The target is an HTH hxlR-type domain-containing protein from the TACK group.

Target sequence: MKISSILDFYSVKILLYLLQGEARYSELLKDIVSTKSTLSYTLTDLIEENLINRMVIKSRPIQVKYVLTKKGYKVAQHFLQLKYILYE

Starting minibinder: PSKEELKRILLLILEDLREYLKAIAEKHGPNNPITKKVKRFTDAVESIVNMYVNGDDEADELEIIAMALIQTFNELIEVVKRLEKKEALQ

Computed backbone of the complex, before any changes:
């Protein structure tokens, strides 16, 4: 149930995108997932599975960024390797 | 499922993939680009499976990896079907 949802199309896209570095919510909404509800559910699932972290930077204005965890990096790298072979 | 059961599942996925490669190689020959793609995919999966089977990762991570391997194996099968159809049209 949770595992099947974290392997959905948008979860994998977010994981692969974050291999390039941290991202803001607005960047993920613009580039990866076009609806706020889908993006919010996907991010919640990825956080609950400890695949990404949500970082709140207490600056003015407040900044929120998402990054891969160590576990998330490993999973994303496996997807990257296998999908590269599939579609090269 | 336990860690040990999940490791056994990873090995079964790899075994199924090796049988698929054998069938593809028999169908298309060892030098066909389709066979080479399946071989490269199989080698990558073997490396991943060996890493987790020989490691000390928790069951939740092993389950994620097993599902990822199954999903990408299903994608491989669909990619191969598309490439076979493309060859037949030439």

All structures and outcomes here come from computational prediction and may not match what happens in real binding.

The first mutant combined I64R and R82L on the binder's third helix. I64 had packed against target I6 and V75, while R82 had no lasting contact. The modelled interaction got weaker. R64 lay against target D8 and formed a salt bridge with D45, the pose shifted, and binder Y52 lost its hold on target K74 and H78. Putting a charge on a hydrophobic patch was the likely cost, although the swaps were not separated.

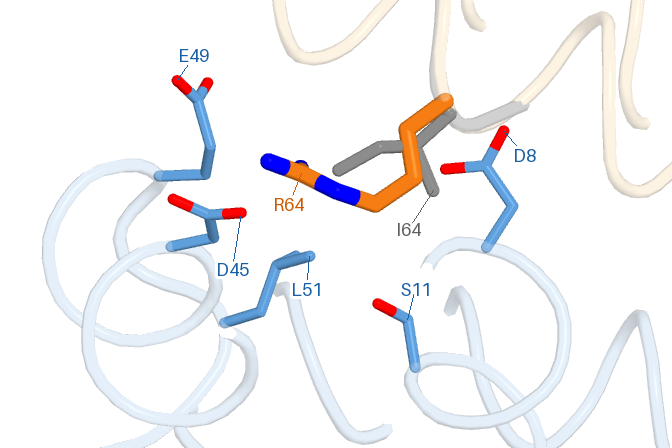
I64R near target D8, S11, D45, E49 and L51, with the old binder laid onto the new pose (old side chain gray, new one orange, target residues blue). Here and below, any dashes link polar atoms that lie close in one sampled model; a bond that most other predictions lack is treated as absent in the text.

E63I replaced a third-helix glutamate that rested on target I3. This mutant came out behind the starting design in the prediction. I63 touched target M1 as well as I3, but the salt bridge from binder D60 to target K71 disappeared. Extra packing at the target's N-terminus apparently did not make up for it.

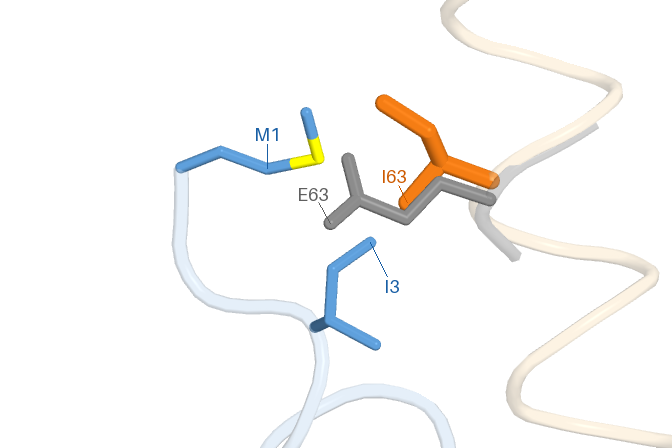
E63I beside target M1 and I3.

E61Q and E75F came together on the third helix. E61 had packed on target K71 and paired with K74, while E75 had paired with target K83 and packed on L86. Predicted binding was about the same, and the starting sequence remained the working design. Both salt bridges were gone, but Q61 lay along the target's K71 and K74, and F75 stayed on L86. New packing by binder V45 on target L82 and binder I65 on target V75 may have compensated.

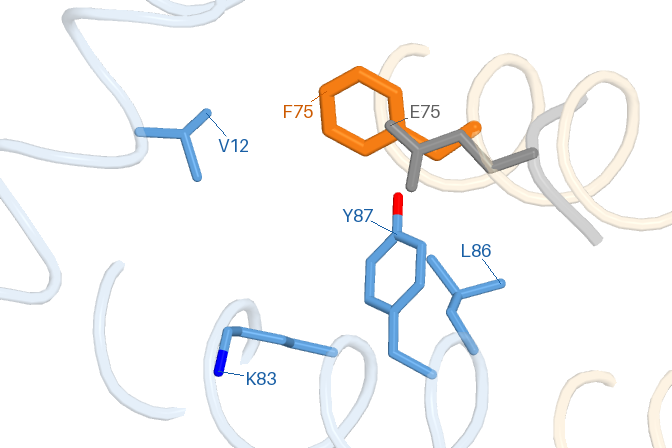
E75F with target V12, K83, L86 and Y87.

I48L altered a second-helix residue seated on target H78 and L82. The calculation disfavored it. L48 kept the same partners, and binder I65 also reached target H78, so the contacts did not explain the loss. Isoleucine's branching may simply have fitted better.

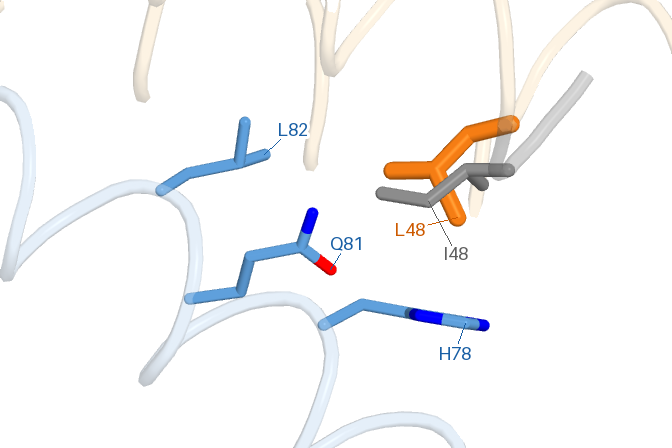
I48L against target H78, Q81 and L82.

A68L enlarged a third-helix alanine that touched target F79. The mutant was predicted to bind more tightly and became the working design. L68 packed on target H78 as well as F79, probably filling space between the two rings that a methyl group had left open.

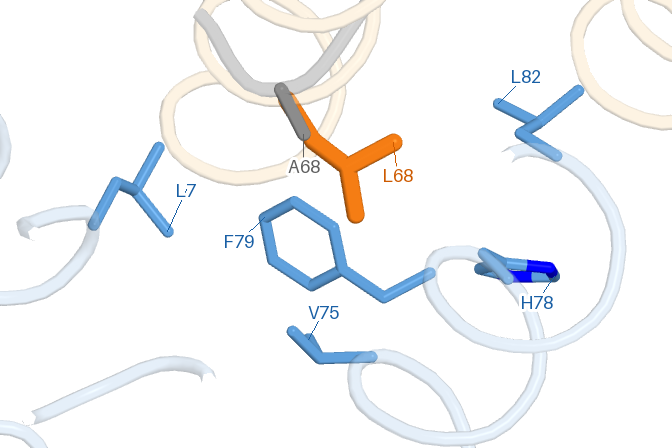
A68L among target L7, V75, H78, F79 and L82.

The next mutant paired Y52W in the second helix with D57E in the following loop. Y52 had packed on target K74 and H78 and hydrogen-bonded to H78, and D57 had formed a salt bridge with target K74. The pair was predicted to diminish binding. Both new residues kept those contacts, but binder E61 lost its own bridge to target K74. The larger side chains may have disturbed the arrangement around that lysine.

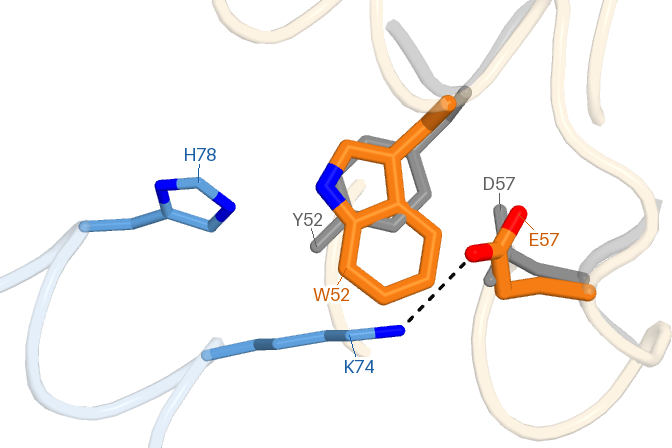
Y52W and D57E beside target K74 and H78.

D16G was then combined with E61Q. D16, in the first helix, had no regular contact with the target, while E61 lay on target K71 and paired with K74. This mutant came out ahead in the prediction, and both swaps joined A68L in the working design. G16 made no steady contact either, and Q61 kept only the packing on target K71. Binder K37 gained a hydrogen bond to the backbone of target E88, while binder E75 lost one to target Y87. These changes gave no clear explanation, and neither swap could be credited alone.

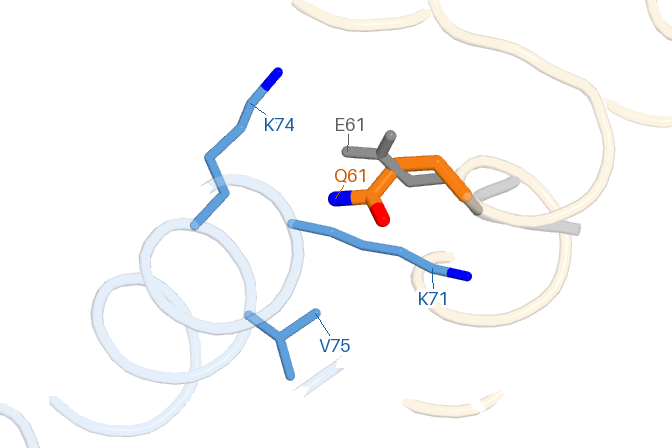
E61Q near target K71, K74 and V75.

A44I, on the second helix, was tried with L76I, on the third. A44 had only grazed target Q81, L82 and I85, and L76 had packed on target L86. Binding was predicted to be weaker than for the working design. I44 packed against the residues alanine had grazed, and I76 stayed on target L86, but binder K37 lost its hydrogen bonds to the backbone of target L86 and E88. Added bulk at position 44 may have nudged the second helix away from the target's C-terminus.

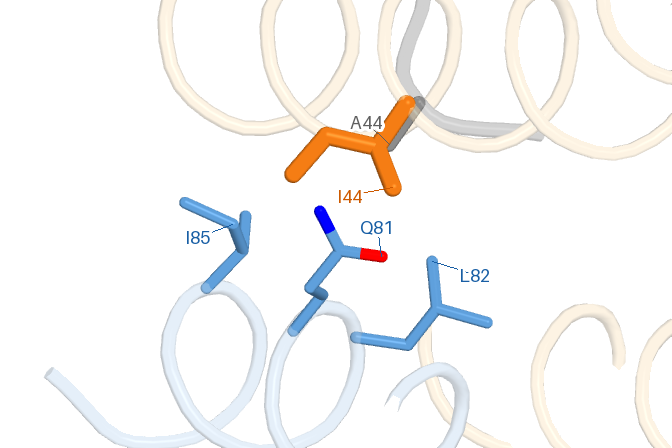
A44I facing target Q81, L82 and I85.

R40I and L68F changed a second-helix arginine that paired with target E88 and the leucine now sitting on target V75, H78 and F79. The modelled interaction got much weaker. I40 packed on target I85, with the salt bridge gone. F68 reached target L7, H78, F79 and L82, while binder T72 came off target F79. The lost charge pair, crowding by the rigid ring, or both could have been responsible.

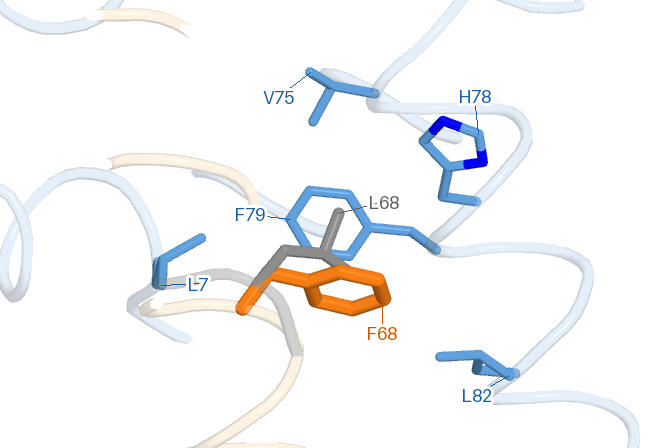
L68F surrounded by target L7, V75, H78, F79 and L82.

I65M swapped a third-helix residue that only brushed target V75 and H78. It came out behind in the prediction. M65 did pack on target H78, but binder Q61 left target K71, and binder K37 lost its bond to the backbone of target E88. The longer chain seemed to gain its contact at the expense of others.

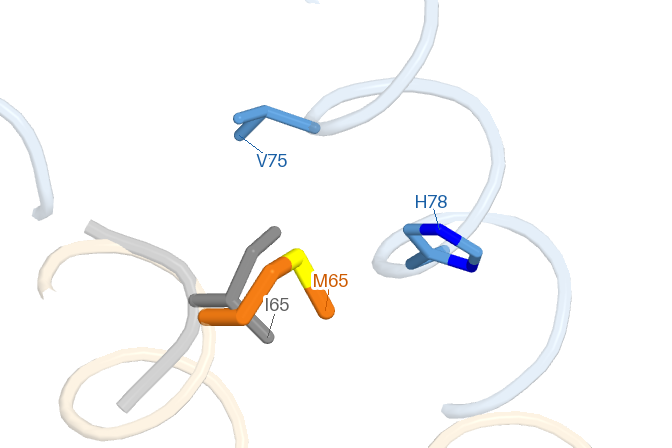
I65M next to target V75 and H78.

Q61A and L68R were made together. Q61 had rested on target K71, and L68 on target V75, H78 and F79. The calculation strongly disfavored this mutant. A61 merely skimmed target E49, and R68 lay against target V12 and F79. Binder D57 lost its salt bridge to target K74, and binder I64 left target I6. A charge in the hydrophobic center was a plausible cause, though the trimmed side chain at 61 could also have contributed.

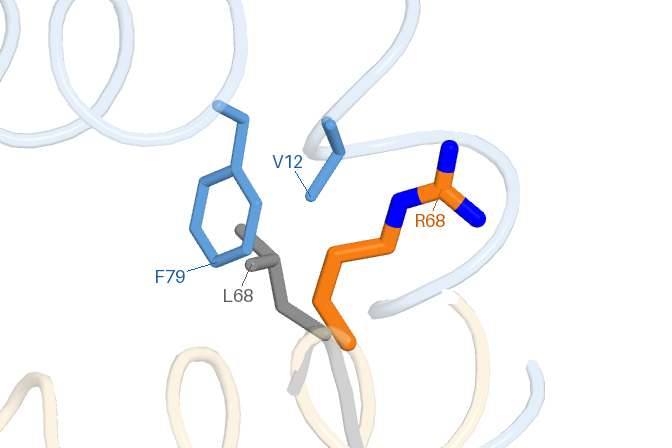
L68R with target V12 and F79, the old binder laid onto the new pose.

V79I lengthened a third-helix valine that packed on target L86 and Y87. Predicted binding was essentially unchanged, and the swap was not kept. I79 touched the same residues, suggesting that this edge had room for another carbon but little use for it.

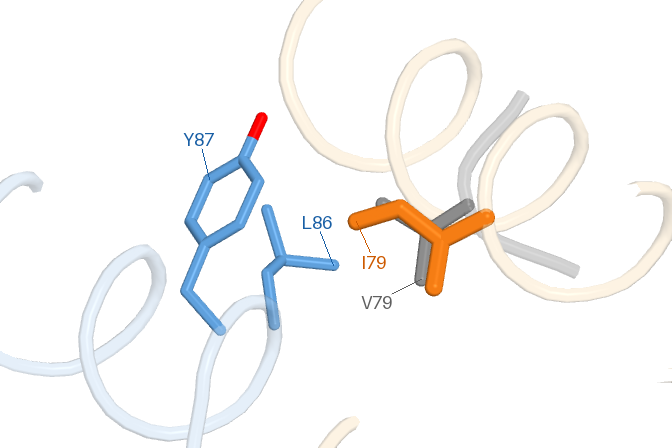
V79I against target L86 and Y87.

D57S was paired with Q61E, a return to the starting glutamate. D57 had bridged to target K74, and Q61 had packed on target K71. The mutant came out level in the prediction, so the working design stood. S57 hardly reached target K74, but E61 formed a salt bridge with it and stayed on K71. An acid at either binder position seemed able to serve that lysine.

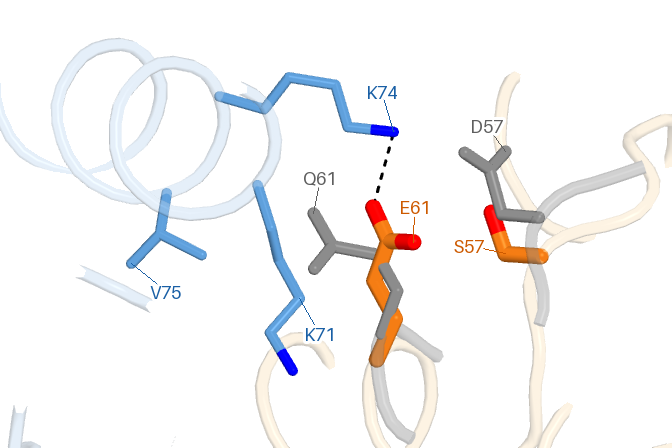
Q61E and D57S near target K71, K74 and V75.

L76I was next made alone, at the leucine that packed on target L86. The modelled interaction held steady, and the swap was not adopted. I76 kept that contact, and binder E75 regained its hydrogen bond to target Y87. This pointed to A44I as the likelier source of the loss when the two were combined.

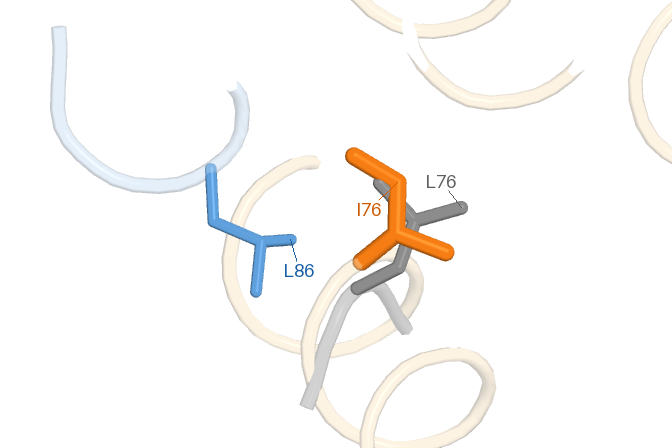
L76I beside target L86.

M67N shortened a third-helix methionine lying on target I3. The calculation showed no real preference, and M67 stayed. N67 still touched target I3, so this spot apparently did not need a long hydrophobic chain.

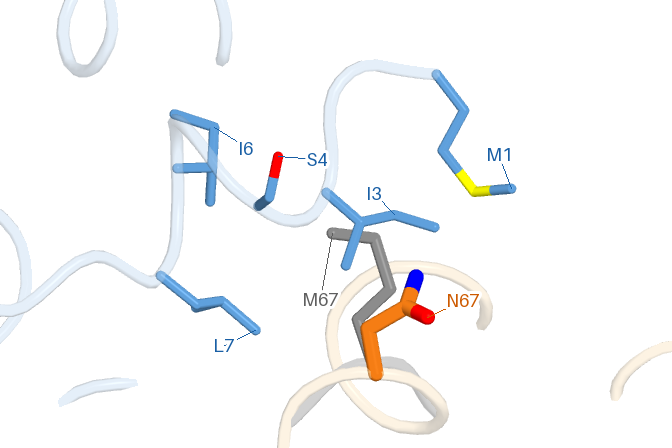
M67N with target M1, I3, S4, I6 and L7.

Y52Q removed the binder ring that packed on target K74 and H78 and hydrogen-bonded to H78. The swap was predicted to diminish binding. Q52 made only glancing contact with target H78. Glutamine can form hydrogen bonds too, but it apparently could not replace tyrosine's reach and flat surface.

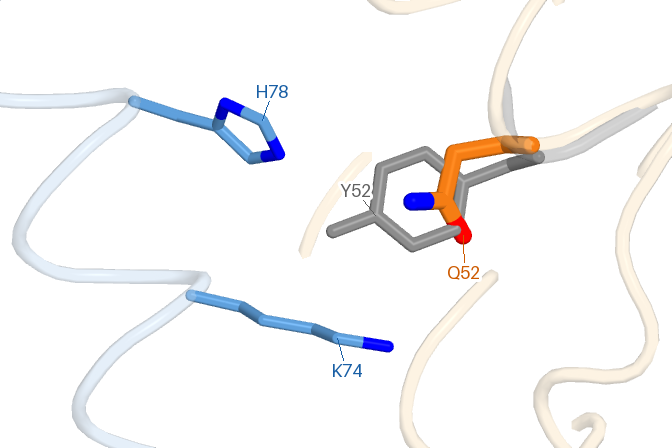
Y52Q beside target K74 and H78.

The best design carried D16G, E61Q and A68L. It came out far ahead of the start in the prediction, with a confidently modelled interface.

Final sequence: PSKEELKRILLLILEGLREYLKAIAEKHGPNNPITKKVKRFTDAVESIVNMYVNGDDEADQLEIIAMLLIQTFNELIEVVKRLEKKEALQ

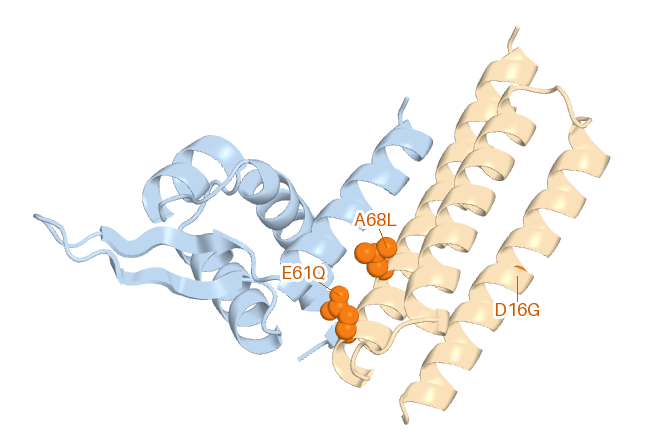
The final complex, with the target pale blue, the binder pale orange and side chains that differ from the start as orange spheres.

Overall, the predictions favored a close hydrophobic fit along the target's C-terminal helix. Binder F41, V45, I48, L68, T72, L76 and V79 covered target V75, H78, F79, L82, I85, L86 and Y87, while binder I64 spanned target I6 and V75. Leucine at 68 was the only swap favored on its own. Isoleucine was preferred to leucine at 48 and to methionine at 65, and tyrosine did best at 52. The small changes tried at 67, 76 and 79 mattered little.

Around that core, the favored designs kept an acid at binder 57 or 61 for target K74, binder D60 for target K71, and binder K37 and R40 for the target's C-terminal backbone and E88. The calculations argued against removing the ring at 52 and, from paired swaps only, against arginine at 64 or 68, phenylalanine at 68 and extra bulk at 44. Added packing tended to be disfavored when it cost the polar contacts at the edges.